# Substitutions in a minibinder against a death-on-curing family toxin

The target was a type II toxin-antitoxin system death-on-curing family toxin from Bacteroidota.

Target sequence: MISTDEAIGIHKLLIDTFGGSKGIRDKDALQSALFRPYQTFEEKELYPSPENKASAMLEIIISNHPYLDGNKRIGYVLMRLILIENGTDIKASEEEKFEFILEVAKGKVKLEQIKAWIQLRLIKNVL

Starting binder sequence: RKPIGEVLIAALRSAPNPSRSAIVAAIVLEDVLYERGKDDVEGVTVRLDKKTNTYVFTVRRKGKEPVIIYVDADDMNRSKRSVNEPLD

Structure prediction before any mutation:
Amino acid sequence: MISTDEAIGIHKLLIDTFGGSKGIRDKDALQSALFRPYQTFEEKELYPSPENKASAMLEIIISNHPYLDGNKRIGYVLMRLILIENGTDIKASEEEKFEFILEVAKGKVKLEQIKAWIQLRLIKNVL
Amino acid sequence: RKPIGEVLIAALRSAPNPSRSAIVAAIVLEDVLYERGKDDVEGVTVRLDKKTNTYVFTVRRKGKEPVIIYVDADDMNRSKRSVNEPLD
Repeated sequence: MISTDEAIGIHKLLIDTFGGSKGIRDKDALQSALFRPYQTFEEKELYPSPENKASAMLEIIISNHPYLDGNKRIGYVLMRLILIENGTDIKASEEEKFEFILEVAKGKVKLEQIKAWIQLRLIKNVL
Repeated sequence: RKPIGEVLIAALRSAPNPSRSAIVAAIVLEDVLYERGKDDVEGVTVRLDKKTNTYVFTVRRKGKEPVIIYVDADDMNRSKRSVNEPLD
């Protein structure tokens, strides 16, 4: 699980590298988004696979919009981090990535579609 | 020619049990290299300098000097040269 402090540090790195306004718009929204992929109901994970967790992370970060800037970028970074730490990654061109992230941000692509997009591009045994 | 992301993540395999900081550095470095039009990347290596507990990423480029990026293995907030090193 990615801590709030780690997410803040990653976001600072992204803003320092790529530009934009620093700062958190809504810290509770950030904490909620980081926790959501690991939620349980009746002691069963709501998002049991790494792909489920990564999909939830991307969707929730973008929709909760916790930062002033860089929400799309950090959402994609955190999604990939979950996948890579679990031995997988995504093979996608930068054009595919950009188009996909924009559609998620517009609300056109939801959780199950995010998962399908990831699964079609999944690379296994990465680490 | 492989996508930059595959090259960077594969380079992490040369370091046993890469830290979260190293993984994030590889992800961010990929975005930096793409945004600067880095179709000229020939390869990436990573090593862990155990004396300083620092990952050292070396990005070799066709006809250009290598880019060297340092990432503190234990602390994302303490890296003195994470992926914020200028390119080109």

All structures and changes in binding described here were computational predictions, not experimental observations.

## D31M

The D31M mutant was predicted to bind far better than the starting design and became the current lead. In binder helix 2, the aspartate had touched target F18 and formed salt bridges with R73 and K97, but it also lay near the negative charge of target E94. Methionine instead settled against target L14, F18, R73, Y76 and V77. A flexible, nonpolar side chain probably suited this largely hydrophobic patch, and removing the charge may also have relieved repulsion.

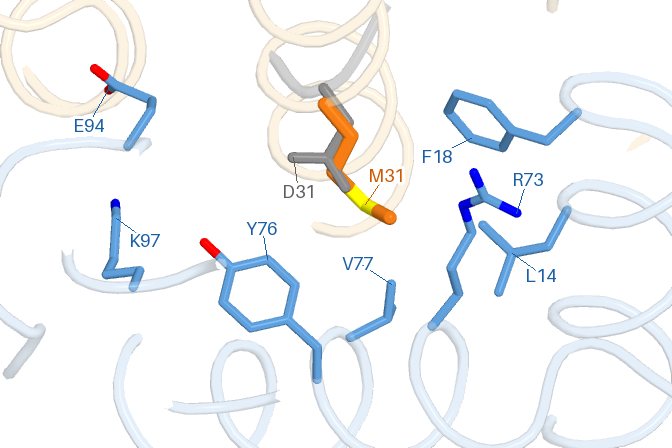
D31M, with the old side chain in gray, the new one in orange and target residues, including F18, R73, Y76 and V77, in blue. In every panel, a dashed line is a polar contact in that particular model; the text goes by what most predictions agree on, which may be fewer bonds.

## E35Y

Adding E35Y made predicted binding worse, and the substitution was dropped. One turn further along helix 2, the glutamate had rested against target F18 while pairing with R73. Tyrosine kept the F18 contact but gave up the salt bridge. This mutant alone could not separate the cost of losing the charge from that of accommodating a ring.

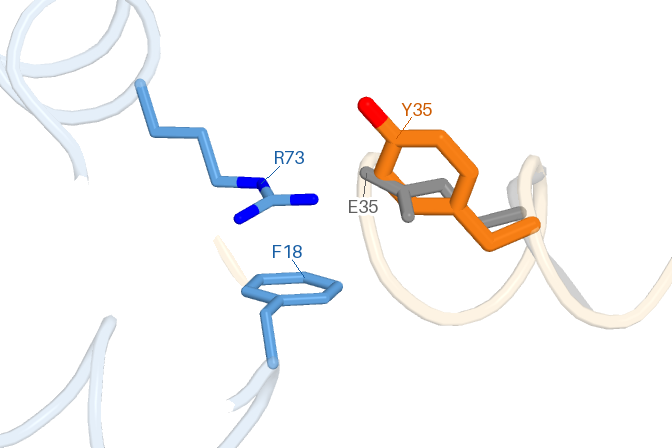
E35Y beside target F18 and R73.

## S79L

S79L was predicted to bind worse than the current lead. The serine, in helix 3, had no persistent contact with the target, whereas leucine reached target L13. Elsewhere, binder I9 and R13 lost their packing against target V126, and binder E30 lost a hydrogen bond to target Y76. Those losses may have outweighed the added hydrophobic contact.

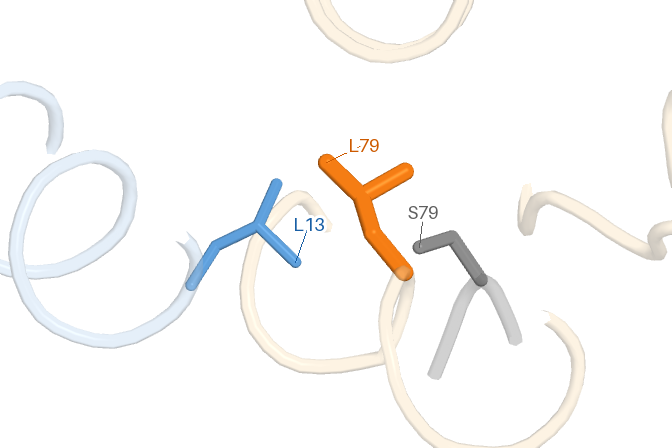
S79L with target L13.

## I27V

With I27V, predicted binding was essentially unchanged, so isoleucine stayed. From the middle of helix 2, it lay against target Y76, V77, R80 and I84. Valine, one carbon smaller, retained all of these except I84, while binder I23 and V24 picked up contacts with target E85 and V77, respectively. The neighbors may have compensated for the shorter side chain.

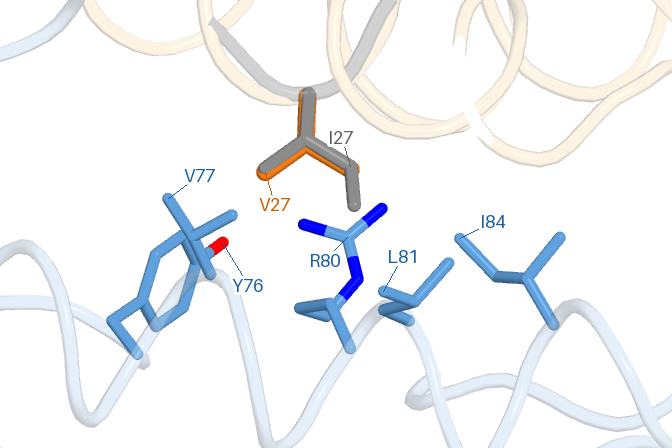
I27V among target Y76, V77, R80, L81 and I84.

## I4R

The I4R mutant was predicted to bind worse and was set aside. In helix 1, binder I4 had made a backbone hydrogen bond to target E94. Arginine might seem a natural partner for that glutamate, but it formed no lasting target contact, and the backbone bond disappeared. The effect was probably indirect, perhaps through the placement of the start of the helix.

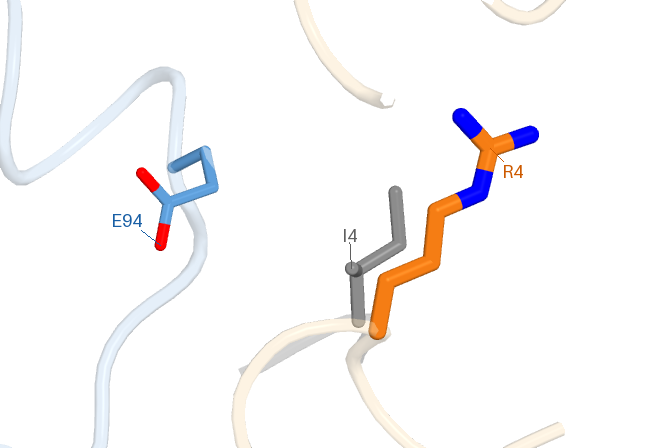
I4R near target E94.

## R13L

Predicted binding also worsened with R13L. This helix 1 arginine had lain along V126 and L127 at the target's C terminus. The leucine made only a backbone hydrogen bond to target N125, while binder I9 lost target I84 and V126, and binder P18 lost target L127. The long arginine apparently helped hold the target's tail in this pose, and D31M remained the current lead.

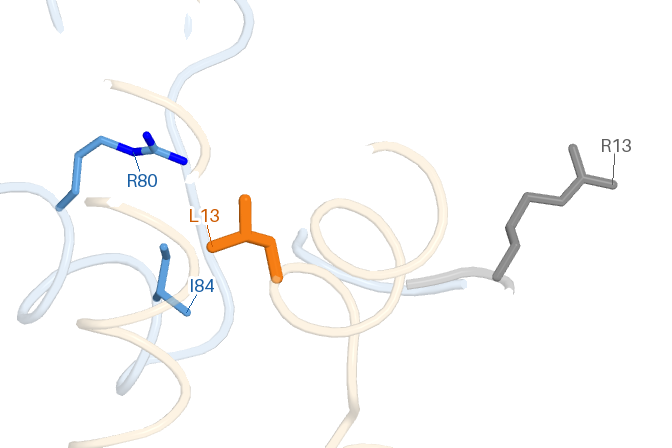
R13L with target R80 and I84, the old binder superimposed on the new pose.

## P86A

P86A was predicted to bind better, making D31M/P86A the current lead. Neither proline nor alanine at this helix 3 position contacted the target consistently. Nearby, binder N84 gained a hydrogen bond to the backbone of target T17 as binder R36 lost one, and binder R20 let go of target M1 and I2. These exchanges did not clearly explain the gain. Alanine restores the backbone NH that proline lacks, so it may have suited the helix better.

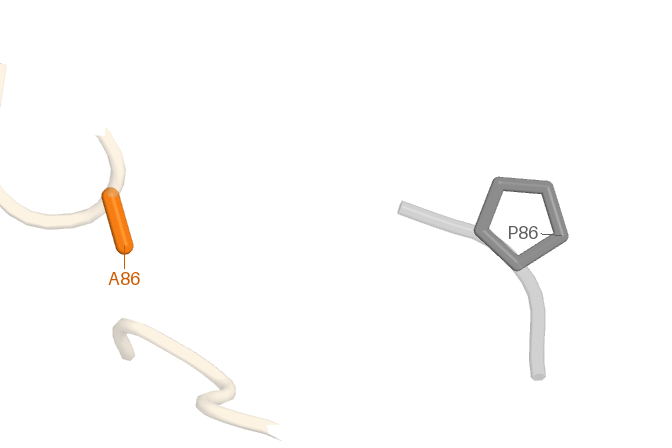
P86A, with the old binder superimposed on the new pose and no target residue near enough to show.

## I27V

On the D31M/P86A background, I27V was predicted to bind about as well as the current lead and was not retained. Valine again lost target I84 while keeping Y76, V77 and R80, and binder I23 again reached target E85. The agreement between backgrounds suggested that either branched hydrophobic residue could fill this site.

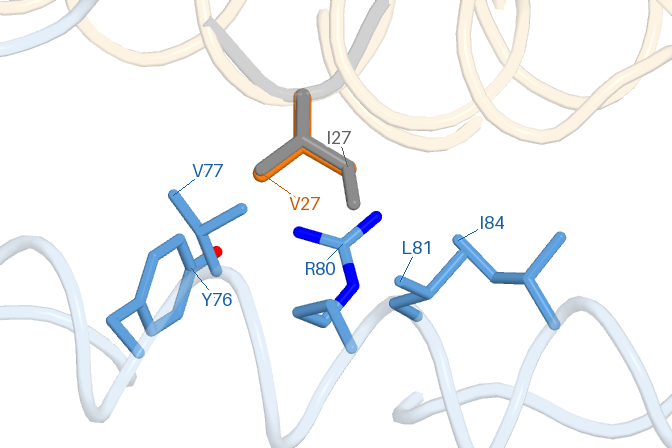
I27V facing target Y76, V77, R80, L81 and I84.

## R20W

The R20W mutant was predicted to bind far worse. Near the start of helix 2, the arginine had formed salt bridges with target E6 and E85 while leaning against L81. Tryptophan touched target E6, I10 and L81 but could not pair with either acid. The extra hydrophobic contact seemed a poor exchange for a positive charge between the glutamates, and arginine stayed.

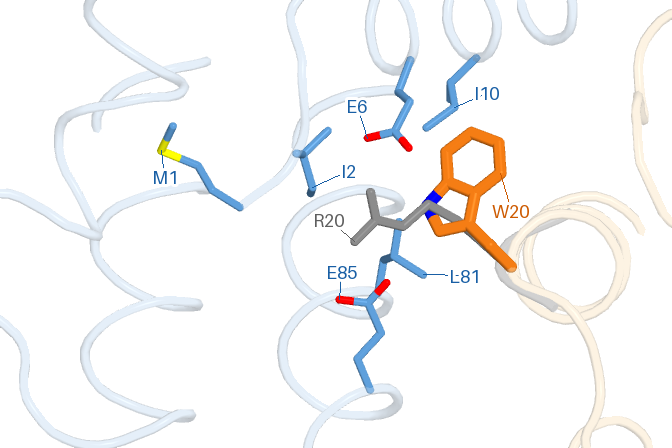
R20W with target residues including E6, I10, L81 and E85.

## Y34E

Y34E gave worse predicted binding than the current lead. The tyrosine, late in helix 2, had covered target E94, E95 and F98. Glutamate gained a salt bridge to target K97 but retained only E94 of the former partners, and the backbone hydrogen bonds from binder I4 and G5 to target E94 were lost. The ring's broad surface was probably worth more than the new ion pair, particularly beside acidic target residues.

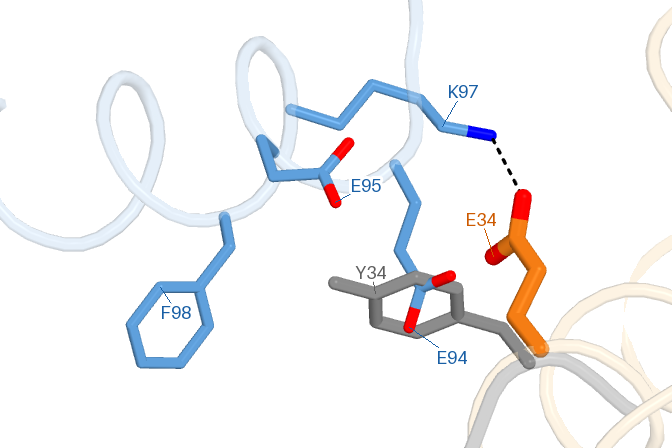
Y34E alongside target E94, E95, K97 and F98.

## P3A

The P3A mutant was predicted to bind worse and was not kept. The proline, in the loop before helix 1, had only grazed target A92 and E94, and alanine made no persistent contact. Binder V24 also lost target V77. Such small changes offered little explanation, although proline's rigidity may have helped position the adjoining helix.

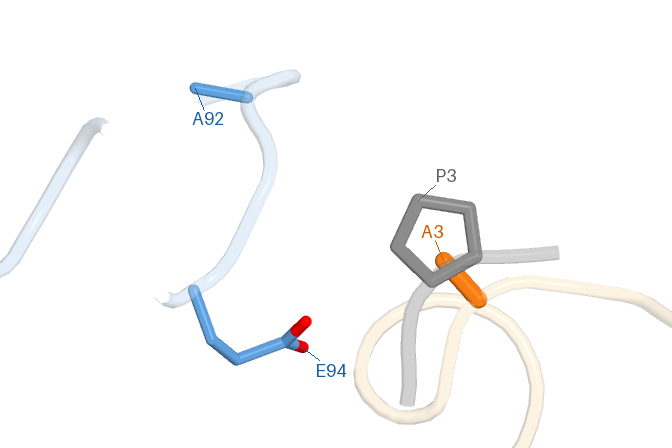
P3A near target A92 and E94.

## I9Y

With I9Y, predicted binding became far worse. The helix 1 isoleucine had nestled against target I84 and V126. Tyrosine kept both and added hydrogen bonds to target R80 and D89, which looked favorable locally. However, binder G5, V24 and I27 lost their respective contacts with target E94, V77 and Y76. The larger ring may have disturbed the seating of both helices, and the substitution was dropped.

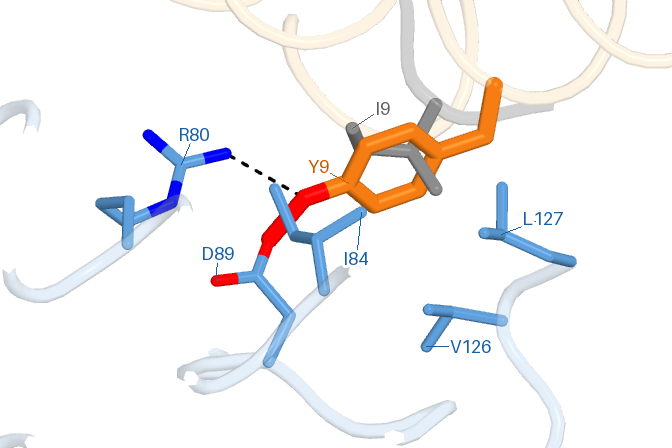
I9Y among target R80, I84, D89, V126 and L127.

## E35W

E35W was predicted to bind far worse than the current lead. Tryptophan abandoned the glutamate's partners, target F18 and R73, for Y76, K97, F98 and I101, and hydrogen-bonded to target E94. The binder moved on the target, and helix 1 lost contacts with target E94 and I84. Together with E35Y, this suggested that a bulky aromatic at position 35 was hard to accommodate, even when it found new partners.

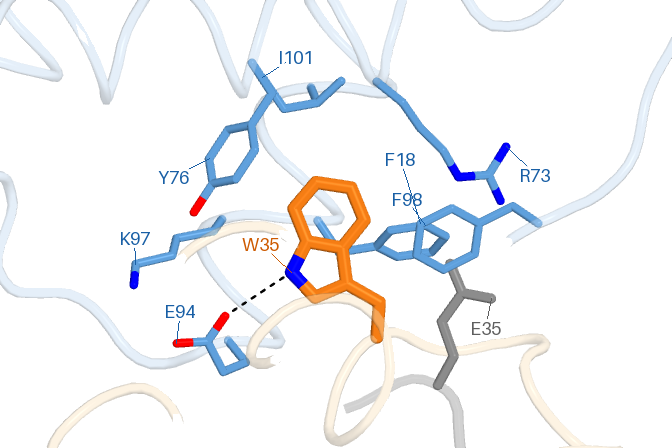
E35W with target F18, R73, Y76, E94, K97, F98 and I101.

## N77W

The prediction for N77W was worse binding, leaving the current lead unchanged. The helix 3 asparagine had hydrogen-bonded to the backbone of target G9. Tryptophan replaced that bond with packing against target E6 and G9, and binder V24 lost target V77. A small polar side chain probably matched the exposed backbone at this glycine better.

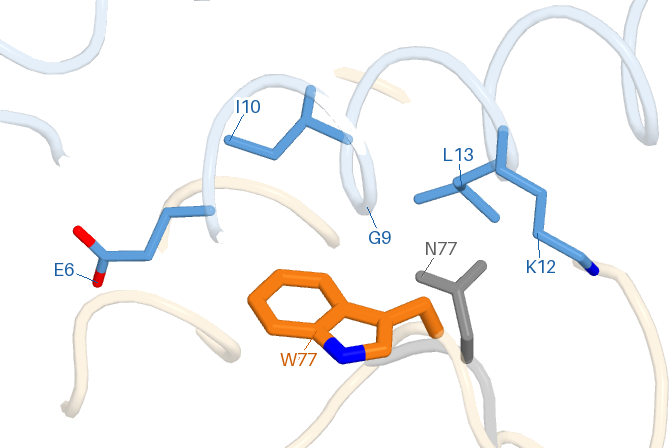
N77W beside target E6, G9, I10, K12 and L13.

## S19R

S19R was predicted to bind better, and S19R/D31M/P86A became the current lead. Serine, near the start of helix 2, had no regular target partner. Arginine reached target E85 and L127 and hydrogen-bonded to the E85 backbone. The binder also repositioned: its V7 and A11 met target T17 and L13, respectively, while earlier helix 1 contacts with target E94 and I84 disappeared. The gain could have come from arginine's reach, the new pose or both.

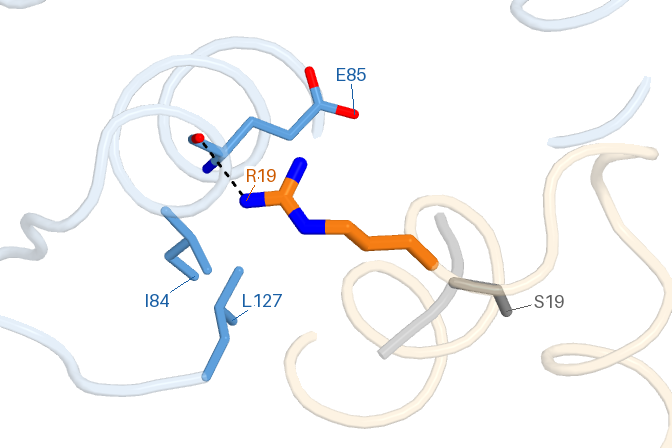
S19R with target I84, E85 and L127.

## E35G

E35G left predicted binding about the same and was not carried forward. Glycine gave up both the contact with target F18 and the salt bridge to R73, so neither appeared essential, at least in this pose. The earlier penalties for tyrosine and tryptophan therefore more likely reflected bulk than lost charge, although those mutants had different backgrounds.

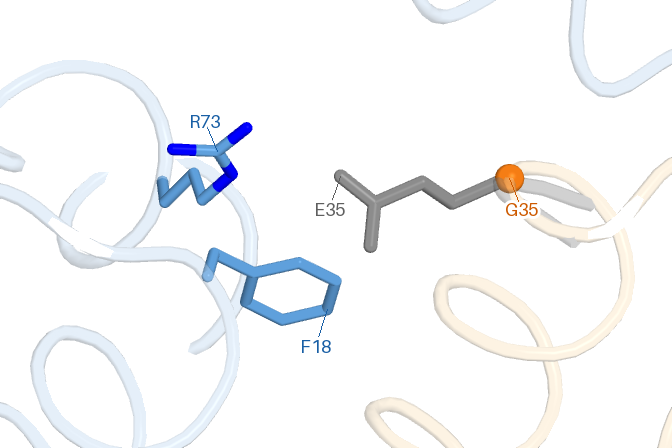
E35G next to target F18 and R73.

## S19R/D31M/P86A

The best design overall carried S19R/D31M/P86A. It was predicted to bind far better than the start, with a confidently modelled interface.

Final binder sequence: RKPIGEVLIAALRSAPNPRRSAIVAAIVLEMVLYERGKDDVEGVTVRLDKKTNTYVFTVRRKGKEPVIIYVDADDMNRSKRSVNEALD

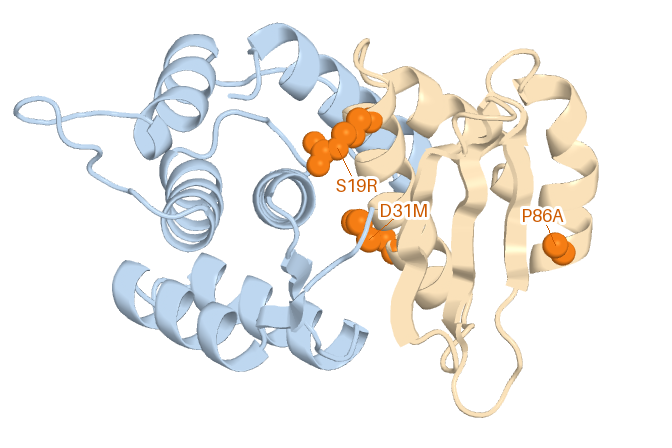
The whole final complex, with the target in pale blue, the binder in pale orange and the S19R/D31M/P86A side chains as orange spheres.

The predictions favored an interface carried by binder helix 2. Its center was hydrophobic: methionine at 31 against target F18, Y76 and V77, isoleucine or valine at 27, and binder I23 and V24 over target L81. At one end, they favored arginine at 20 between target E6 and E85, and arginine at 19 reaching the E85 backbone. At the other, tyrosine was preferred to glutamate at 34, and binder E30 paired with target R80 and K97. Away from the interface, alanine was preferred to proline at 86.

The predictions argued against aspartate at binder position 31 and large aromatics at 9, 20, 35 and 77. They also favored keeping binder P3, I4, R13 and S79, although these were varied only before S19R altered the pose. A new local contact was often not enough when established contacts elsewhere were lost with it.